The target is cytochrome c-554 from Methylosinus trichosporium: AGDPAAGEKVFNKCKACHQVGETAKNAVAPELNGIDGRKSASAEGYNYSEPFKALGITWDEAQFKEFIKNPKAKVPGTKMIFPGLSSENDQANVWAYLSQFGADGKKK

The starting binder is an antibody Fv with a heavy and a light chain: VH: QVQLVQSGAEVKKPGASVKVSCKASGYTIIRFLMNWVRQAPGQGLEWMGWINAGSGVTDYAQKVQGRVTMTADTSTSTAYMDLRSLRSDDTAVYYCARKLYSGDYLGEPVWGQGTTVTVSS VL: DIVMTQTPLSLSVTPGQPASISCKSSQSLLESNGDSYLYWYLQKPGQPPQLLIYEVSERASGVPDRFSGSGSGTDFTLKISRVEAEDVGIYYCMQEDYFRWTFGQGTKVEIK

Folding the sequences together gives this model.
Amino acid sequence: AGDPAAGEKVFNKCKACHQVGETAKNAVAPELNGIDGRKSASAEGYNYSEPFKALGITWDEAQFKEFIKNPKAKVPGTKMIFPGLSSENDQANVWAYLSQFGADGKKK
Amino acid sequence: QVQLVQSGAEVKKPGASVKVSCKASGYTIIRFLMNWVRQAPGQGLEWMGWINAGSGVTDYAQKVQGRVTMTADTSTSTAYMDLRSLRSDDTAVYYCARKLYSGDYLGEPVWGQGTTVTVSS
Amino acid sequence: DIVMTQTPLSLSVTPGQPASISCKSSQSLLESNGDSYLYWYLQKPGQPPQLLIYEVSERASGVPDRFSGSGSGTDFTLKISRVEAEDVGIYYCMQEDYFRWTFGQGTKVEIK
């Protein structure tokens, strides 16, 4: 299982676009509260690209790790500018960090 | 039509500060990172940093770290770059530039018209 | 920090002739997702930079097809198949690494 503290440091690579926590908002990219079990492309009020709308999955650790390893392989046609995380430890750690946040942005 | 309109030219003495504004229209400023780039006379382009207007998160180039503050006011759709402790080598044209990408989609590249800042003793 | 080096720094071209500009990075720009975030800009006299090419070879909207980009790893090239008077200006390559930008020093293109 991943380490949330190490995952928070990995998440620094995502903060240019994404937010989590009680004050998180959709902005450049959607907020990620409650991502464990959330339908893809479902953040309210965010206008997703057509490739992302077509993805049709429910996020879990496996789906998330596949996505952040290579976003374009998982979502062909996505324009998300993210090089990917090839380290399985980094993948597990950032998931552990994100999965702490419920839909309301509070940590479990 | 997406536009970035910057504030007018500034003349400053060494040690002073300058705050350049960049007013956005035709899109929601929180949707794209806003970059600041400067160009000294006869020189190339130098990236200074970016701001996420929605979150307030910033990242600055090492050369200006500690002297620059980038902010945004979403109610007026305006980004700001504040450069302090000015030196003569801060003389440049300062540009705001919208990032090409937003989340998972491609936008349009948009640059402001530039703001000339002259620092002379 | 990644350093971007352009050659040549200055180029005089007869109208209608090709031009080629090289951009080399101090380390590979190939990301684990298979992309390279390498851009080309043209700054015409008195104007802000305008985007020509993104992701090594993709032309920005409205850019004529006489402009093409290529390359991989550390070596990238912008080609202008037939230089026109409106192409005069300074060309910059730029790389983006986790949202941080680094420009080459620029290549001035003039008409003979």
């Amino acid at each position: 299982a991943g380490d949330p503290a190490a995952g928070e440091k990995v998440f620094n690579k995502c903060k240019a676009c994404h937010q989590v926590g009680e004050t998180a908002k959709n902005a450049v990219a959607p907020e990620l509260n409650g991502i464990d079990g959330r339908k893809s492309a479902s953040a309210e009020g965010y206008n997703y690209s057509e490739p992302f709308k077509a993805l049709g999955i429910t996020w879990d650790e496996a789906q998330f790790k596949e996505f952040i390893k290579n976003p374009k392989a998982k979502v062909p046609g996505t324009k998300m500018i993210f090089p990917g995380l090839s380290s399985e430890n980094d993948q597990a750690n950032v998931w552990a960090y994100l999965s702490q946040f419920g839909a309301d942005g509070k940590k479990k | 039509q997406v536009q970035l309109v910057q504030s007018g030219a500034e003349v400053k003495k060494p040690g002073a500060s300058v705050k350049v504004s960049c007013k956005a229209s035709g899109y929601t400023i929180i949707r794209f990172l806003m970059n600041w780039v400067r160009q000294a006379p006869g020189q190339g382009l130098e990236w200074m940093g970016w701001i996420n207007a929605g979150s307030g998160v910033t990242d600055y180039a090492q050369k200006v770290q500690g002297r620059v503050t980038m902010t945004a006011d979403t109610s007026t759709s305006t980004a700001y770059m504040d450069l302090r402790s000015l030196r003569s080598d801060d003389t440049a044209v300062y540009y705001c530039a919208r990032k090409l990408y937003s989340g998972d989609y491609l936008g349009e590249p948009v640059w402001g018209q530039g703001t000339t800042v002259t620092v002379s003793s | 920090d990644i350093v971007m080096t352009q050659t040549p720094l200055s180029l005089s071209v007869t109208p209608g002739q090709p031009a080629s500009i090289s951009c080399k990075s101090s380390q590979s720009l190939l990301e684990s997702n298979g992309d390279s975030y390498l851009y080309w800009y043209l700054q015409k006299p008195g104007q802000p930079p305008q985007l020509l090419i993104y992701e090594v070879s993709e032309r920005a909207s409205g850019v004529p097809d006489r402009f093409s980009g290529s390359g991989s790893g550390t070596d990238f090239t912008l080609k202008i198949s037939r230089v026109e008077a409106e192409d005069v200006g300074i060309y910059y390559c730029m790389q983006e690494d986790y949202f941080r930008w680094t420009f080459g020093q620029g290549t001035k293109v003039e008409i003979k």

Numbering is sequential along each chain, and binder residues are marked heavy or light. The site consists mostly of loops. The heavy chain meets target A16, Q19, A27 and V28, and its CDR-H3 reaches target S49 and K79. The light chain covers the hydrophobic run of target I81, F82 and P83 and forms salt bridges with target K72. All structures here are modeled, and the binding effects estimated from them have not been tested experimentally.

## Mutant 1: heavy F32W and S55L

Heavy F32 in CDR-H1 grazes target V28, and heavy S55 in CDR-H2 rests against target Q19. What happens when both become larger, hydrophobic side chains?

Result: The pair is predicted to weaken binding, and the starting design remains the running best. The mutant has no reliable modeled pose, so contacts cannot show which mutation is responsible.

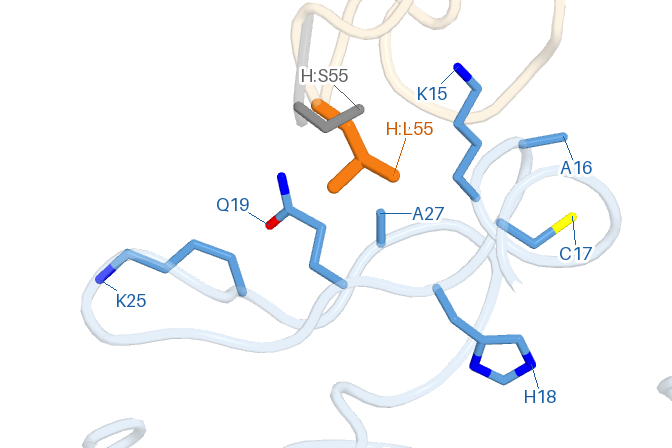
Heavy S55L near target A16, Q19 and A27, with the old side chain gray, the new one orange and target residues blue. In every panel, a dashed line is a polar contact in that particular model; the description keeps to bonds found in a majority of the models.

## Mutant 2: heavy R31W and Y105Q, light E31Y and Y37W

Heavy R31 only brushes target A27, V28 and N47, and heavy Y105 skims target Y46, N47, S49 and K79. In CDR-L1, light E31 lies against target P83 and light Y37 against target I81. How does this redistribution of aromatic rings fare?

Result: It outperforms the start in silico and becomes the running best. Heavy W31 packs against target N26, A27 and Y46, light W37 spans target I81, F82 and P83, and light Y31 stays on target P83. Heavy Q105 makes no steady contact, and heavy G103 loses its backbone hydrogen bond to target V28. Broad rings probably cover these loop surfaces better, though this mutant cannot apportion the credit.

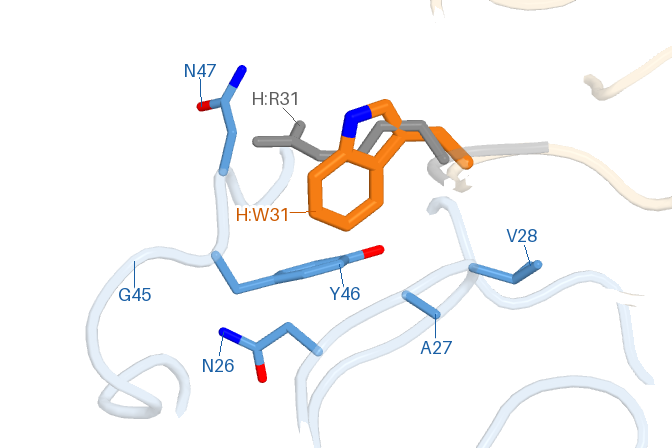
Heavy R31W beside target N26, A27 and Y46.

## Mutant 3: heavy G54F and V57Q

In CDR-H2, heavy G54 has marginal contact with target A27, as heavy V57 has with target K15. What do a ring and a longer, polar side chain do here?

Result: Predicted binding weakens sharply, and both mutations are dropped. No dependable pose emerges. The loop may need glycine's small size or backbone freedom, but neither mutation is tested alone.

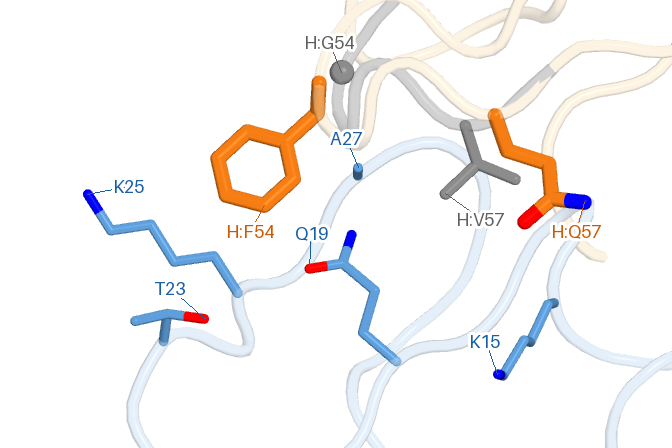
Heavy G54F and V57Q near target K15, Q19 and A27.

## Mutant 4: light Y31E

Light Y31 sits against target P83. What follows from restoring the original glutamate?

Result: The mutant underperforms the running best by a wide margin in silico, so tyrosine stays. The complex can no longer be modeled with confidence. Aromatic rings stack well on proline, and a charged carboxylate is plausibly a poorer partner, even though glutamate does reach target P83 in the starting design.

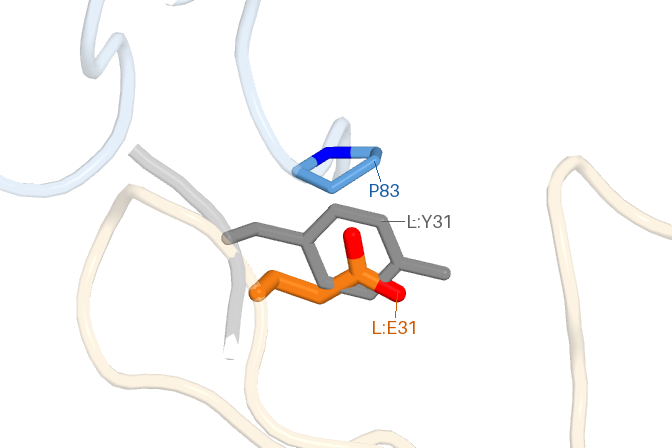
Light Y31E beside target P83.

## Mutant 5: heavy F32Y and light Y98F

Heavy F32 grazes target V28. Light Y98 in CDR-L3 packs against target K13, F82 and P83 and hydrogen-bonds to the backbone of target G84. What comes of adding a hydroxyl to one ring and removing it from the other?

Result: The pair is predicted to strengthen binding greatly and is carried forward. Light F98 keeps the same packing without the hydrogen bond, while heavy Y32 still hardly reaches target V28. Elsewhere, heavy G103 regains its backbone bond to target V28, heavy D104 bonds to target S49, and heavy Y101 meets target K79, although CDR-L1 loses some packing. Better seating of CDR-H3 may explain the gain, which cannot be assigned to either mutation.

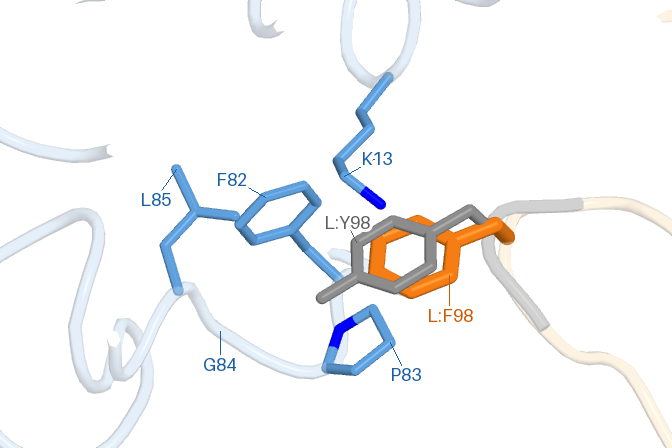
Light Y98F among target K13, F82, P83 and G84.

## Mutant 6: heavy K99L

Heavy K99 in CDR-H3 lies just within reach of target I81. Does exchanging its charge for a hydrophobic side chain matter?

Result: Leucine outperforms lysine in silico and joins the running best. It too only brushes target I81, so direct packing does not explain the gain. Removing a charge beside a hydrophobic patch may make that patch easier to bury. Other contacts shift both ways, with heavy D104 gaining a hydrogen bond to the backbone of target S49 and losing one to target T78.

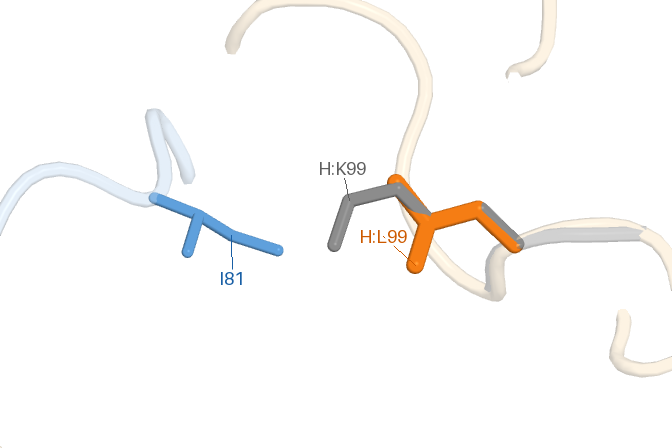
Heavy K99L near target I81.

## Mutant 7: light W37Y

Light W37 covers target I81, F82 and P83. What is the effect of returning to tyrosine?

Result: Predicted binding is essentially unchanged, and the running best keeps tryptophan. Light Y37 packs against target I81 and P83 and hydrogen-bonds to the backbone of target F82, while light S32 gains bonds to the target backbone. These polar contacts may offset the smaller ring.

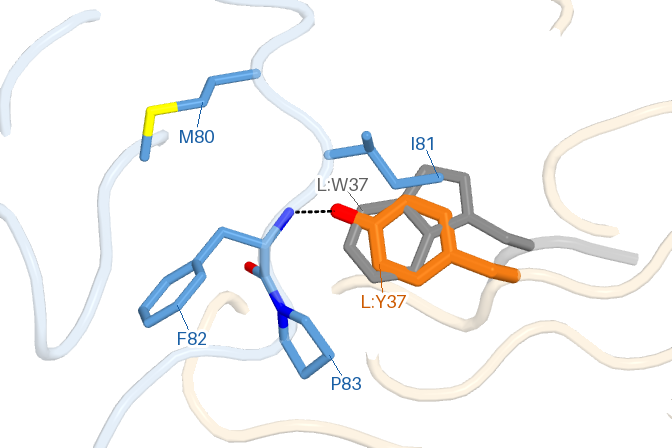
Light W37Y beside target I81, F82 and P83.

## Mutant 8: heavy I30M and W31V

Heavy I30 shares a backbone hydrogen bond with target V28, and heavy W31 lies across target N26, A27 and Y46. How do a flexible methionine and a compact valine compare?

Result: They underperform in silico and are not kept. Heavy M30 preserves the backbone bond and adds packing against target A27, but heavy V31 merely skims target A27 and V28. Losing the ring's coverage is the likeliest cost, though methionine could contribute.

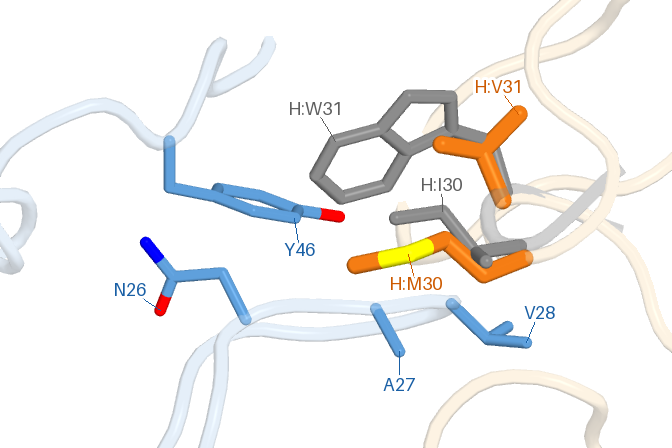
Heavy I30M and W31V near target N26, A27, V28 and Y46.

## Mutant 9: heavy W31R and light W37Y

Heavy W31 contacts target N26, A27 and Y46, while light W37 contacts target I81, F82 and P83. What if both revert to their starting residues?

Result: The double reversion is predicted to weaken binding, so the running best stands. Light Y37 still packs against target I81 and P83, whereas heavy R31 makes only glancing contacts. Light E55 also loses a salt bridge to target K79. Because light W37Y alone is about neutral, the loss probably comes from heavy W31R.

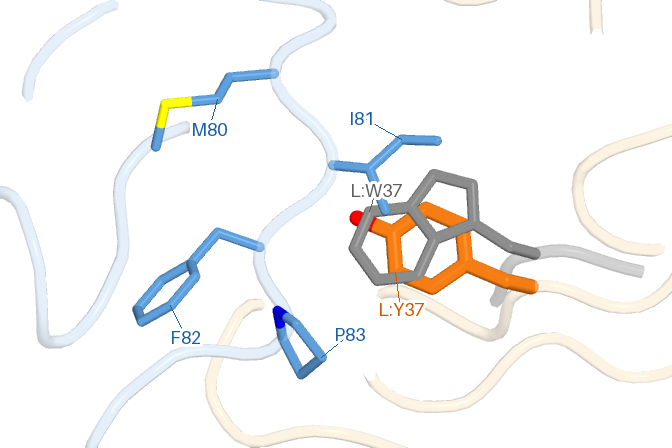
Light W37Y with target M80, I81, F82 and P83.

## Mutant 10: heavy W31I and S55H

Heavy W31 rests on target N26, A27 and Y46, and heavy S55 on target Q19. What happens when the first position gives up a ring and the second acquires one?

Result: This mutant underperforms in silico and is set aside. Heavy H55 packs against target Q19 and A27 and hydrogen-bonds to target Q19 and the backbone of target K25. Heavy I31, however, scarcely touches the target. Histidine's added contacts apparently do not make up for the missing tryptophan.

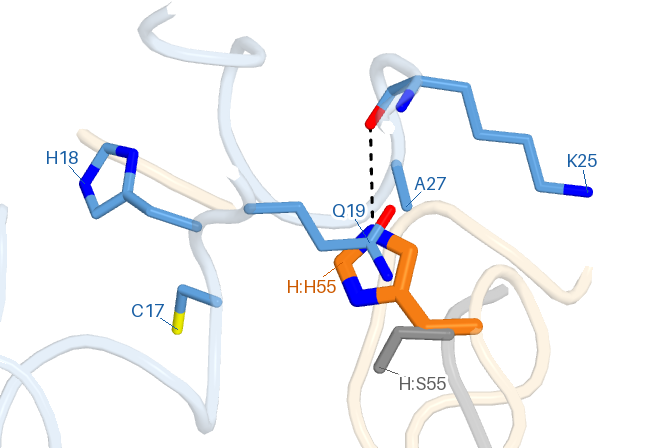
Heavy S55H near target Q19, K25 and A27.

## Mutant 11: light N33L

Light N33 in CDR-L1 touches target N70 and P83 and hydrogen-bonds to the backbone of target F82. How does a nonpolar residue of similar size fare?

Result: The two are about level in silico, and asparagine stays. Light L33 gives up the hydrogen bond and packs against target K72 and A73 instead, while light S32 bonds to target N70. The loop seems to trade one set of contacts for a comparable one.

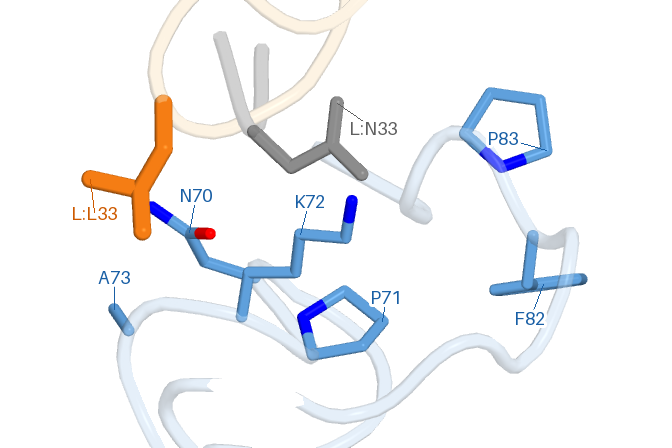
Light N33L among target N70, K72, A73, F82 and P83.

## Mutant 12: heavy W31D

Heavy W31 spreads over target N26, A27 and Y46. What does a short, acidic side chain do in its place?

Result: Aspartate is predicted to weaken binding severely and is discarded. Heavy D31 has only faint contact with target A27 and V28. This single mutation isolates the position, and the penalty likely combines lost packing with the cost of placing a charge near nonpolar side chains.

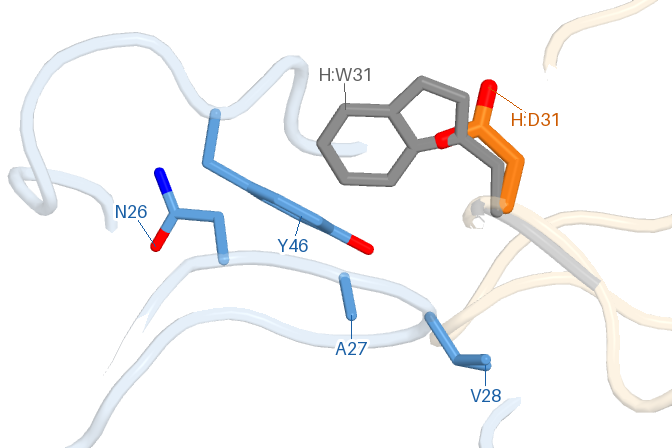
Heavy W31D near target N26, A27, V28 and Y46.

## Mutant 13: heavy W31R, light Y31D, W37Y and F99I

Heavy W31 meets target N26, A27 and Y46. Light Y31 and W37 together cover target I81 to P83, and light F99 in CDR-L3 lies against target A16, C17 and I81. What is the combined effect of replacing them?

Result: Predicted binding weakens, leaving the running best in place. Heavy R31 packs against and hydrogen-bonds to target Y46, and light D31 still touches target P83. Light Y37 retains only target I81, and light I99 only target A16. Reduced aromatic coverage is a plausible cause, but the individual effects cannot be separated.

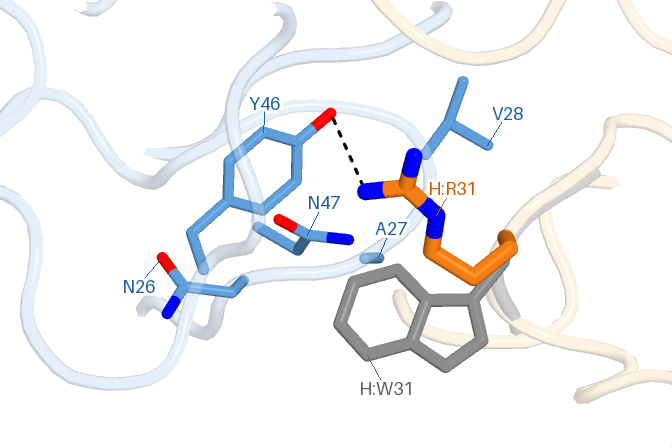
Heavy W31R beside target A27, Y46 and N47.

## Mutant 14: heavy W50K

Heavy W50 in CDR-H2 presses against target A16. How does a long, positively charged side chain compare?

Result: Lysine underperforms in silico and is not adopted. Heavy K50 hardly reaches target A16, and heavy L33 loses its packing there too. The alanine's methyl group probably favors a broad, nonpolar neighbor.

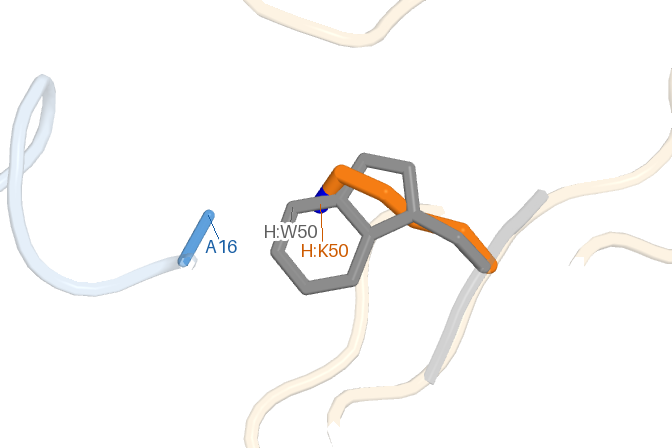
Heavy W50K beside target A16.

## The final design

The overall best is mutant 6: VH: QVQLVQSGAEVKKPGASVKVSCKASGYTIIWYLMNWVRQAPGQGLEWMGWINAGSGVTDYAQKVQGRVTMTADTSTSTAYMDLRSLRSDDTAVYYCARLLYSGDQLGEPVWGQGTTVTVSS VL: DIVMTQTPLSLSVTPGQPASISCKSSQSLLYSNGDSWLYWYLQKPGQPPQLLIYEVSERASGVPDRFSGSGSGTDFTLKISRVEAEDVGIYYCMQEDFFRWTFGQGTKVEIK

It carries heavy R31W, F32Y, K99L and Y105Q with light E31Y, Y37W and Y98F. It far outperforms the starting design in silico, and its interface is modeled with moderate confidence.

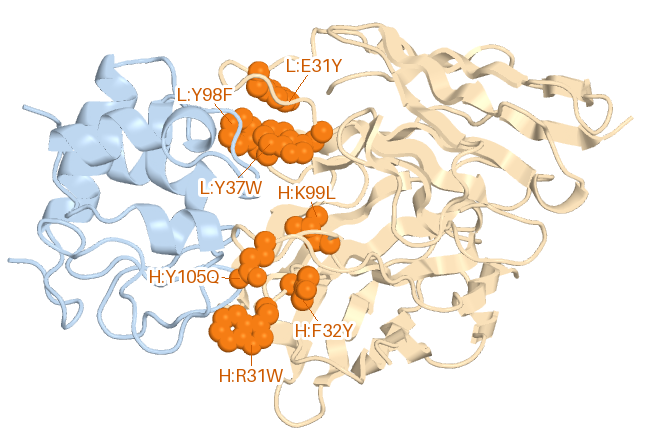
The final complex, with the target pale blue, the binder pale orange and side chains that differ from the start as orange spheres.

## What this target wants

The predictions favor aromatic side chains laid over the target's loops. Single mutations support tryptophan at heavy 31 against target N26, A27 and Y46, tyrosine at light 31 against target P83, and tryptophan at heavy 50 against target A16. They also favor leucine over lysine at heavy 99, near target I81. Phenylalanine at light 98 and tyrosine at heavy 32 are supported as a pair. Light 37 accepts tryptophan or tyrosine, and light 33 asparagine or leucine.

The final model also has light F99 packed against target A16, C17 and I81, hydrogen bonds from heavy I30 and G103 to target V28 and from heavy D104 to target S49 and K79, and salt bridges from light D35 and E55 to target K72 and K79, respectively. None of these is tested in isolation.

The predictions disfavor charged replacements for the rings at heavy 31, heavy 50 and light 31. With less certainty about the individual mutations, they also argue against valine or isoleucine at heavy 31, heavy F32W with S55L, and especially heavy G54F with V57Q.